# A nanobody against a helix-turn-helix protein, edit by edit

The starting design was a nanobody of 125 residues that sat against its target, a helix-turn-helix domain-containing protein, using two binding loops, CDR2 and CDR3. All structures and effects on binding described here came from computational prediction, with nothing measured at the bench.

Target sequence: MFENYDDVVHVEDLMEMLDIGRNKAYELLQSGKVKSFKIGKSYRIPKVCIQQYVLSKVNMKIEEFTGNSY

Starting design: QVQLVESGGGLVQAGGSLRLSCAASGSLINFGIIGWYRQAPGKQRELVAAIFSSRIAEYADSVKGRFTISRGNAKNTVYLQMNSLSVEDTAVYYCAAGEFEFNSDIEDESKYDYWGQGTQVTVSS

Predicted structure:
């Protein structure tokens, strides 16, 4: 999932990956729904944290998509 | 009882390269994060690069593409390769080690339990 992205990405990548606006992206980061860390004021978002968010949001459909239970 | 010792600093011409080393002495400890900080005269100390136990690395924007942090084969050594140096890179460079926590600022110095004494890097024009 997200093969073309680095292991740790920035807010602009999060916006593109989830197809969301900047305000929503910062809301997810500030609330902790997408886990991250910062260097000063700049967010750094591990790709696996974005993958976990996507999977948690669609978890009831994961068996249909992959054929496996998570 | 971990001591960190930096080495490899010195005087270098602008455009040149240096490789810094950070060696841990005493008991071997698996740190969640190891970082390089620098402090230029009259400025606050800033995080330059960090490497996680997974060997994933992150960089401050000011050094991205020029600096590379890596772990040595022995798990007690971390390196900072510095290329394309400019006078703005002149500083004392410190190695620091601590635990990683999500939803925190890894530039926050309180996250690092162990600090080296620092090594001077001077870039001449």

Numbering runs sequentially along each chain, without an antibody scheme, and residues belong to the binder unless marked as the target's.

CDR3 ran alongside a target strand, with backbone hydrogen bonds from N103 to target S36 and from S104 and I106 to target K38. At one end, F102 lay against target K35, S36 and C49. At the other, D105 and E107 hydrogen-bonded to the backbone of target G40. F52, E58, F100 and I106 gathered around target F37. In CDR2, E58 also formed a salt bridge with target R44, and I56 touched target D7.

Each round edited the current lead, which at first was this design.

## The target strand and the loops around it

Round 1 changed F to Y at position 102 and I to E at position 106. Swapped into the current lead, the pair sharply impaired predicted binding. F102 had rested on target K35, S36 and C49, and I106 on target F37 and I39, but the variant could not be placed reliably. A charge on that hydrophobic patch was a plausible cause, though the tyrosine may have contributed.

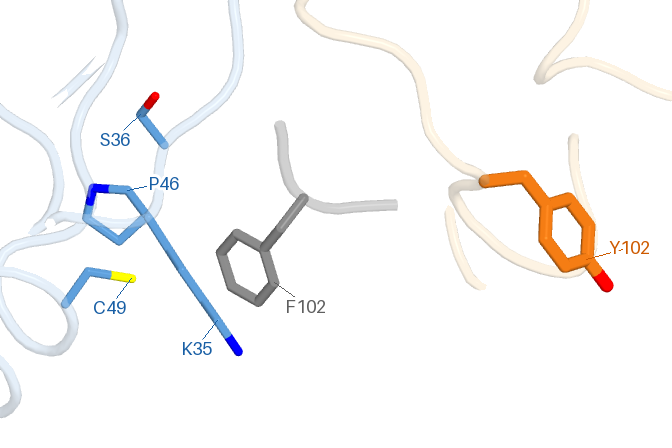
F to Y at position 102, laid onto the earlier pose near target K35, S36, P46 and C49, with the old side chain gray, the new one orange and target residues blue. These views use one predicted model apiece and draw its polar contacts as dashes; the description keeps to bonds found in a majority of the models.

Round 2, with E to D at position 58 and D to G at position 105, was predicted to be strongly affinity-lowering. No dependable pose emerged. One edit shortened the acid paired with target R44, while the other removed the side chain that met target K38 and G40, and this round alone could not separate them.

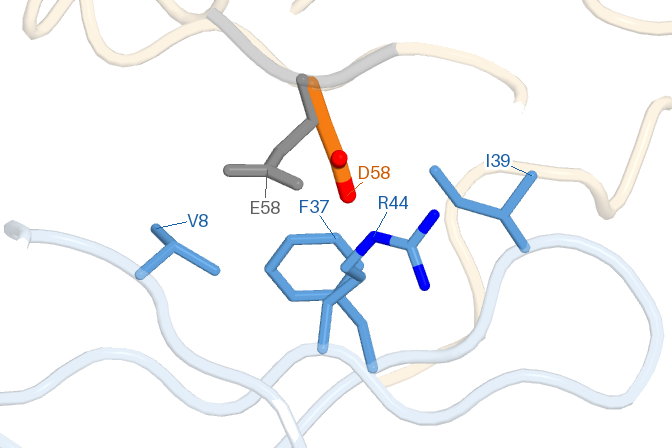
E to D at position 58, overlaid on the earlier pose near target V8, F37, I39 and R44.

Round 3 combined F to H at position 102 with D to Y at position 105 and was flagged for a large predicted affinity loss. Its placement was uncertain. Histidine offered a more polar ring to the patch around target C49, and tyrosine replaced a compact acid beside target G40. Either could have hurt.

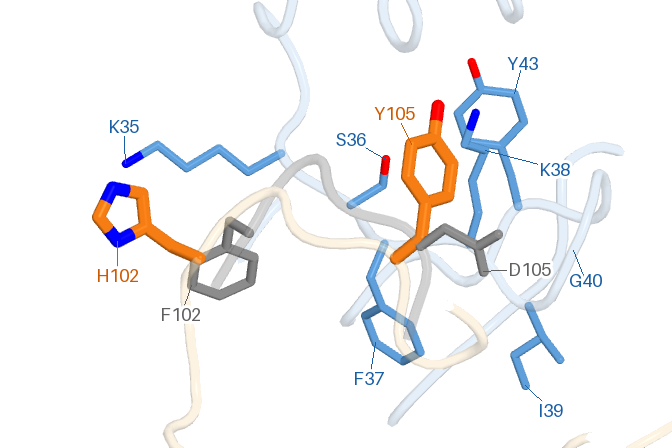
F to H at position 102 and D to Y at position 105, overlaid on the earlier pose along target K35 to G40.

Round 4 swapped in I to V at position 56 and S to E at position 104, which weakened modelled binding. I56 had touched target D7, and S104 had paired with target K38 through its backbone. Without a trustworthy pose, the fate of those contacts was unknown.

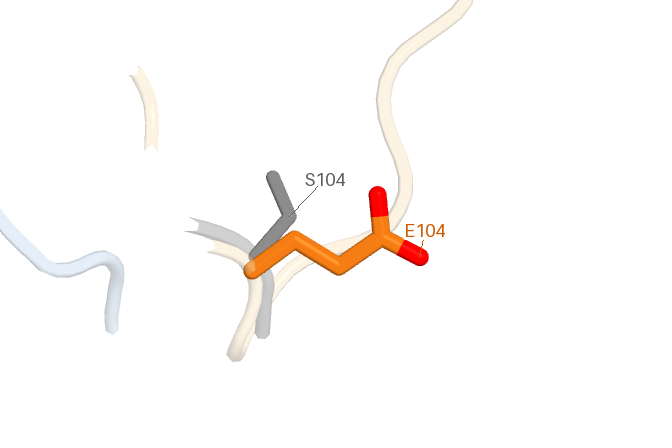
S to E at position 104, with no target residue close enough to draw.

Round 5, S to G at position 104 alone, was computed to lower affinity and gave no settled pose. Glycine can make the same backbone bond to target K38, so the contacts did not explain the loss. Extra flexibility may have made the loop harder to hold in shape.

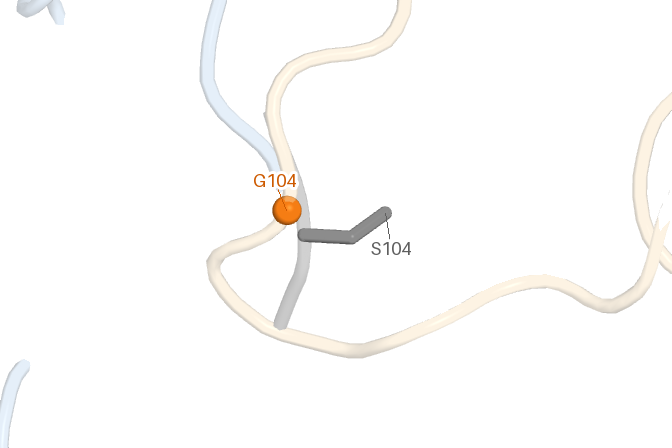
S to G at position 104, with no target residue within drawing distance.

Round 6 made the edits F to I at position 52 and E to Y at position 107, and the prediction pointed to an affinity loss. The pair removed a ring from target F37 and an acid bonded to target G40. No reliable placement showed which mattered, and the starting design remained the current lead.

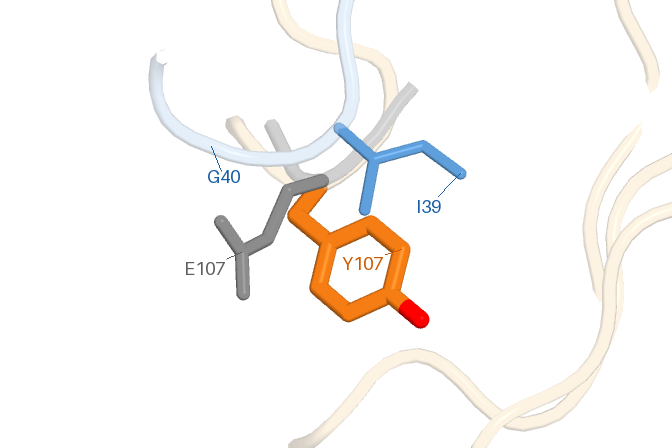
E to Y at position 107, near target I39 and G40.

## The patch around target R44 and F37

Round 7 introduced E to I at position 58, leaving predicted binding about the same. Isoleucine gave up the salt bridge to target R44 and the contact with target F37, kept target V8 and reached target I39. Hydrophobic packing may have offset the lost charge pair. The edit was not kept.

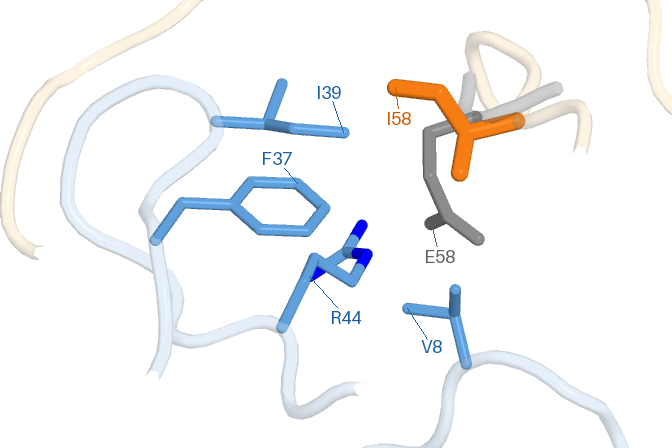
E to I at position 58, among target V8, F37, I39 and R44.

Round 8, E to D at position 58 alone, was predicted to be strongly affinity-enhancing and became the current lead. Aspartate kept the salt bridge and the contacts with target V8 and F37, and now also packed against target R44. Framework residue L47 reached target I39, while E107 lost its bond to target G40. The shorter acid seemed to allow a snugger fit. In hindsight, this implicated the glycine at position 105 in round 2.

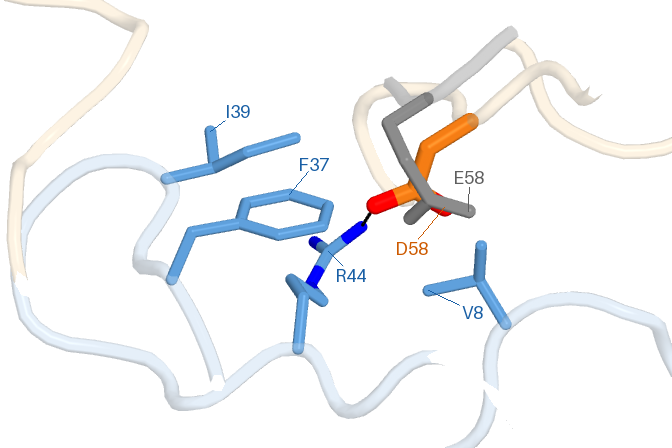
E to D at position 58, among target V8, F37, I39 and R44.

Round 9 changed F to W at position 100 and drew a flag for a steep fall in predicted affinity. F100 had leaned on target F37, whereas the variant found no convincing pose. The larger ring may not have fitted among the side chains sharing that residue.

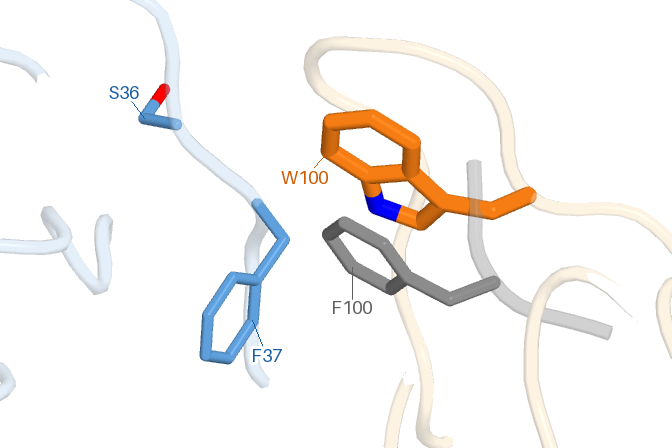
F to W at position 100, beside target S36 and F37.

Round 10 put I to L at position 56 and A to F at position 57 into the current lead, severely impairing modelled binding. I56 had met target D7, and A57 had only grazed target V8. The new shapes might have disturbed CDR2, but the pose was too uncertain to tell.

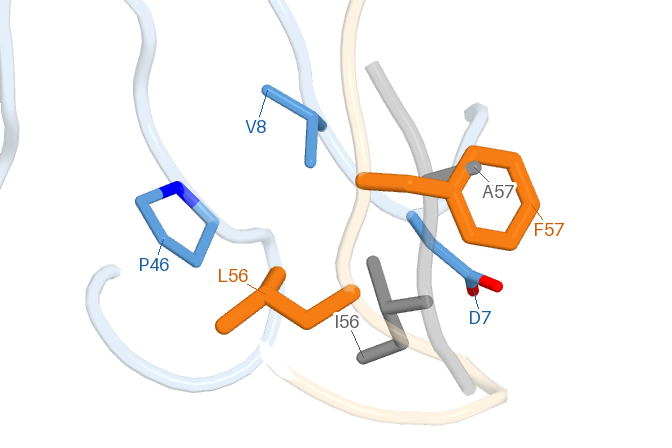
I to L at position 56 and A to F at position 57, near target D7, V8 and P46.

## The target loops flanking the strand

Round 11, D to L at position 105, was computed to lower affinity greatly. Leucine spread over target K38, I39 and G40 but lost aspartate's hydrogen bond to the backbone of target G40. E107 regained its own bond there, and L47 left target I39. Broader packing apparently could not replace a well-placed polar group.

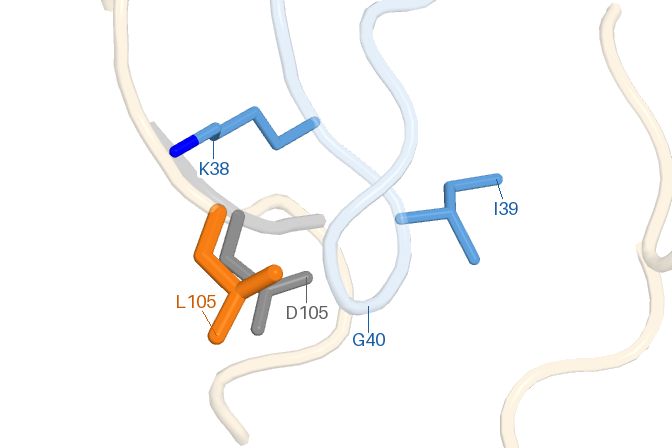
D to L at position 105, against target K38, I39 and G40.

Round 12 paired I to V at position 56 with E to P at position 109 and was flagged for a predicted affinity loss. The smaller valine only brushed target D7 and V8, where isoleucine had rested on target D7. Position 109 made no lasting contact in either form, though proline could have altered the shape of CDR3.

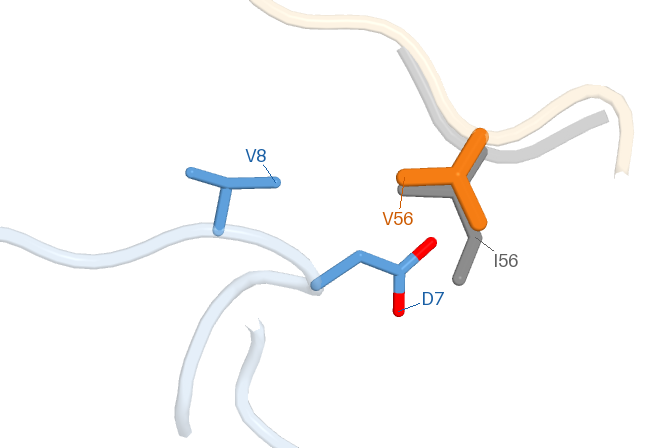
I to V at position 56, near target D7 and V8.

## The surface from target K35 to C49

Round 13 swapped in F to V at position 100 and F to L at position 102, and predicted binding fell steeply. The rings had covered target F37 and the patch around target C49, and the variant had no reliable pose. Smaller aliphatic groups may have filled one or both sites poorly.

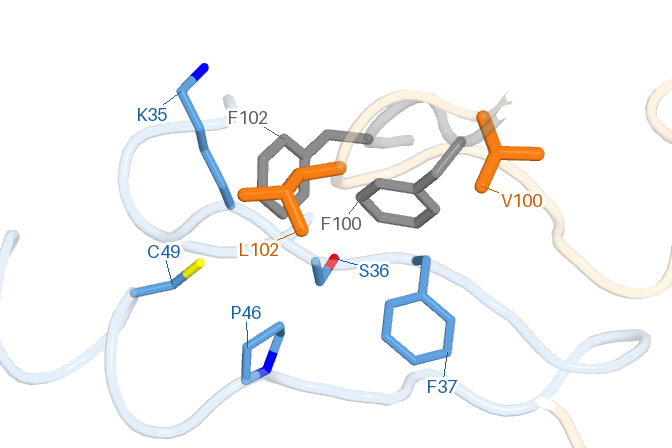
F to V at position 100 and F to L at position 102, overlaid on the earlier pose near target K35, F37 and C49.

Round 14, with F to W at position 102 and N to G at position 103, was predicted to enhance affinity and became the current lead. Tryptophan kept the contacts with target K35, S36 and C49 and extended to target P46. Glycine preserved the backbone bond to target S36, while I56 left target D7. The broader ring offered a plausible explanation, but neither edit was tested alone.

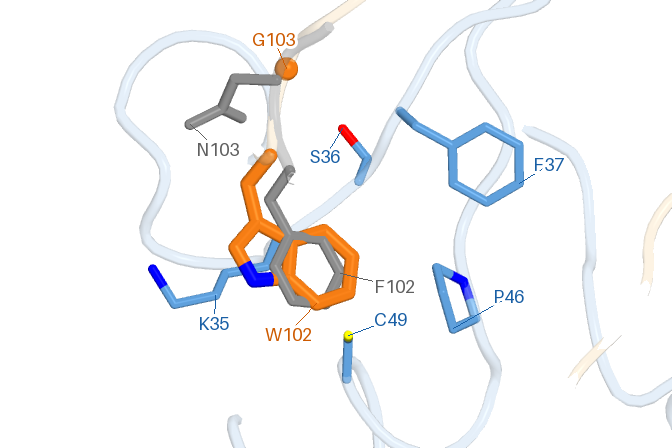
F to W at position 102 and N to G at position 103, near target K35, S36, P46 and C49.

Round 15 changed I to S at position 29 and F to L at position 52, and the prediction signalled an affinity gain. Both edits were carried forward. Position 29, in CDR1, had no steady target contact before or after, and leucine lost phenylalanine's hold on target F37. I56 newly reached target P46, but the contacts at the edited positions did not explain the gain.

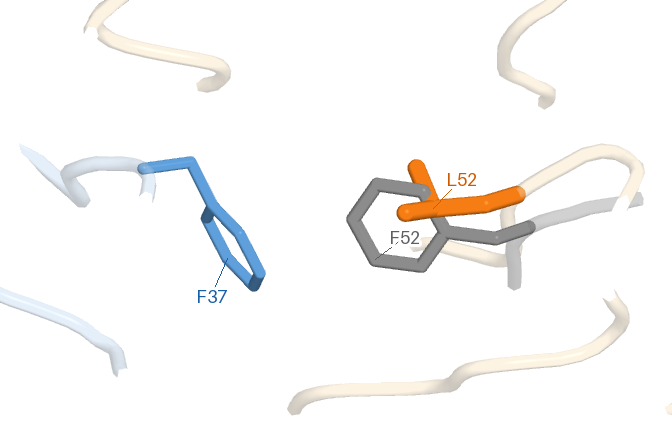
F to L at position 52, beside target F37.

## Across the CDR2 and CDR3 contacts

Round 16 brought Y to K at position 59 and D to L at position 105 into the current lead, greatly weakening modelled binding. Y59 had made a backbone hydrogen bond to target R44, whereas lysine merely skimmed target I39 and R44. Leucine again traded the bond to target G40 for packing. L52 and E107 gained contacts, but L47 and D58 lost packing on target I39 and R44, respectively. Round 11 suggested that the leucine could account for much of the loss.

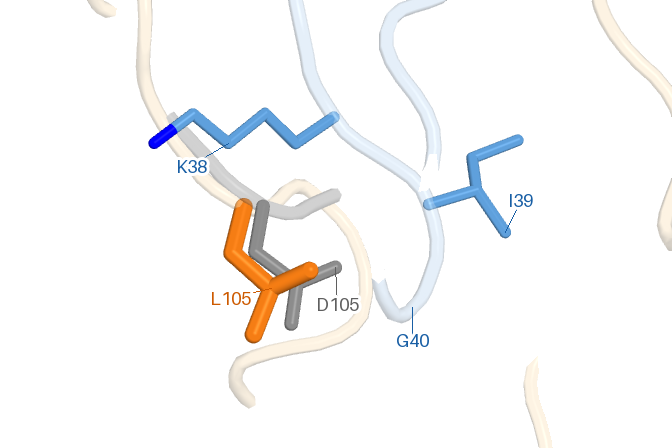
D to L at position 105, alongside target K38, I39 and G40.

Round 17, with D to I at position 58 and G to F at position 103, was computed to be strongly affinity-lowering. Isoleucine touched target F37, I39 and R44 without a salt bridge. Phenylalanine kept the backbone bond to target S36 and added contacts with target G32 and K35. Elsewhere, D61 bonded to target H10 and W102 reached target F37, while I56 left target P46. The lost charge, the added bulk or both may have outweighed the new contacts.

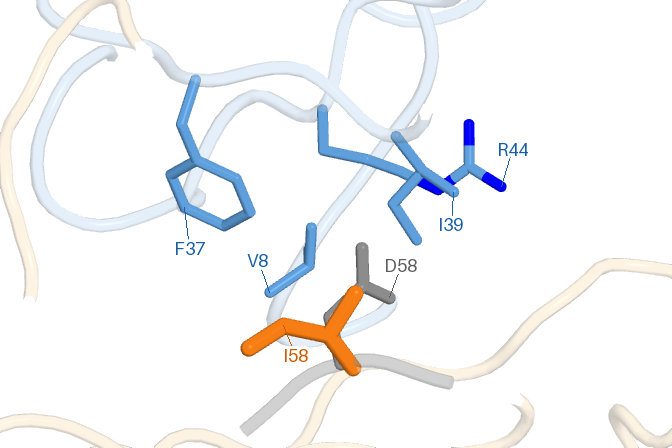
D to I at position 58, among target V8, F37, I39 and R44.

Round 18 combined F to Y at position 100 with W to Y at position 102 and was flagged for a large predicted loss. The variant could not be positioned with confidence. A hydroxyl may have been unwelcome beside target F37, or tyrosine may have covered target P46 and C49 less well than tryptophan had.

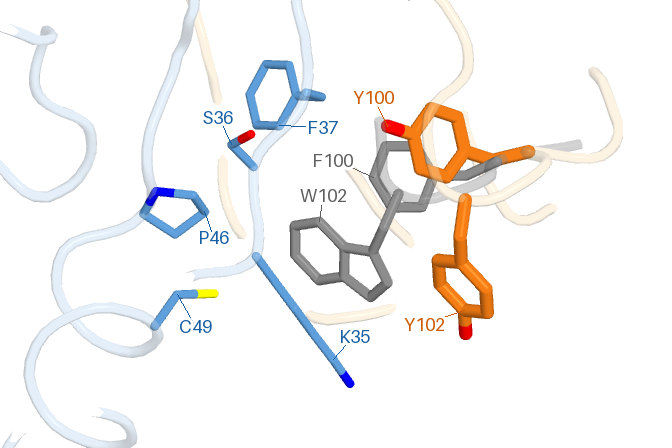
F to Y at position 100 and W to Y at position 102, overlaid on the earlier pose near target F37, P46 and C49.

Round 19 swapped in I to F at position 56 and G to H at position 103, sharply impairing predicted binding. F56 kept target P46 and added target V8 and V48. H103 kept the backbone bond and added target G32 and K35, and D58 reached target I39. These extra contacts did not explain the loss, although, as in round 17, a ring at position 103 may have strained the loop.

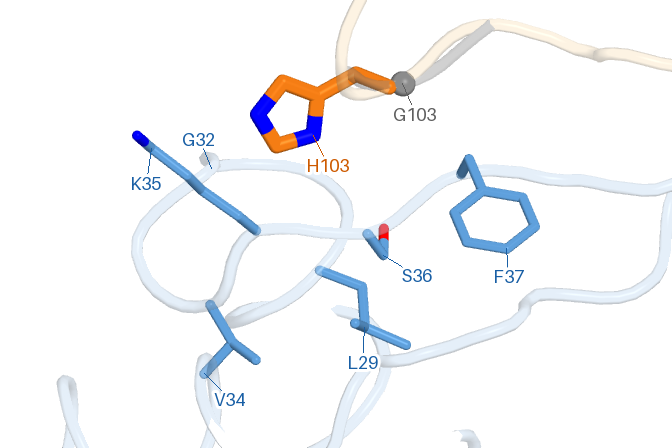
G to H at position 103, near target G32, K35 and S36.

## The interface as a whole

The best design came from round 15 and was predicted to bind far better than the start. It carried I to S at position 29, F to L at position 52, E to D at position 58, F to W at position 102 and N to G at position 103.

Final design: QVQLVESGGGLVQAGGSLRLSCAASGSLSNFGIIGWYRQAPGKQRELVAAILSSRIADYADSVKGRFTISRGNAKNTVYLQMNSLSVEDTAVYYCAAGEFEWGSDIEDESKYDYWGQGTQVTVSS

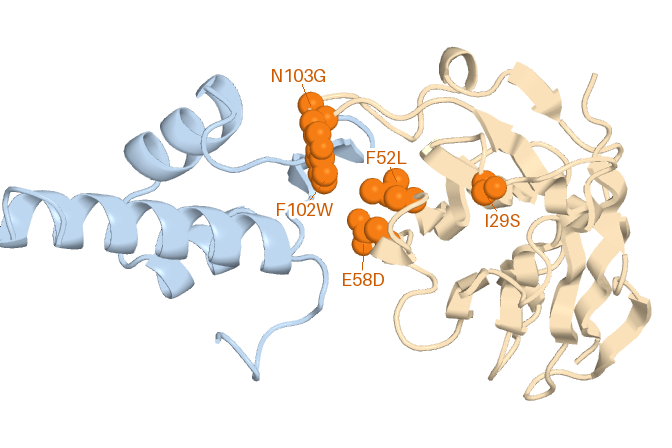
The whole final complex, with the target pale blue, the binder pale orange and the side chains that differ from the start as orange spheres.

In this confidently modelled interface, G103, S104 and I106 paired their backbones with target S36 and K38. F100 and I106 covered target F37, while L47, I106 and E107 met target I39, and I56 met target P46. Target R44 formed salt bridges with D58 and framework residue D61, plus a backbone hydrogen bond with Y59. Framework residue K64 formed a salt bridge with target D6.

The predictions favored short acids at two sites: aspartate at position 58, facing target R44, and aspartate at position 105, bonded to target G40. Single edits also supported phenylalanine over tryptophan at position 100 and serine over glycine at position 104. Paired edits pointed, less certainly, to a broad tryptophan at position 102, glycine at position 103 and hydrophobic isoleucines at positions 56 and 106.

The predictions disfavored every variant that replaced D105 or F100, as well as pairs that put a ring at position 103 or a charge at position 106. What they favored against this target was an intact backbone pairing, hydrophobic side chains sized to their sites and well-placed acids, even over variants that touched more of its surface.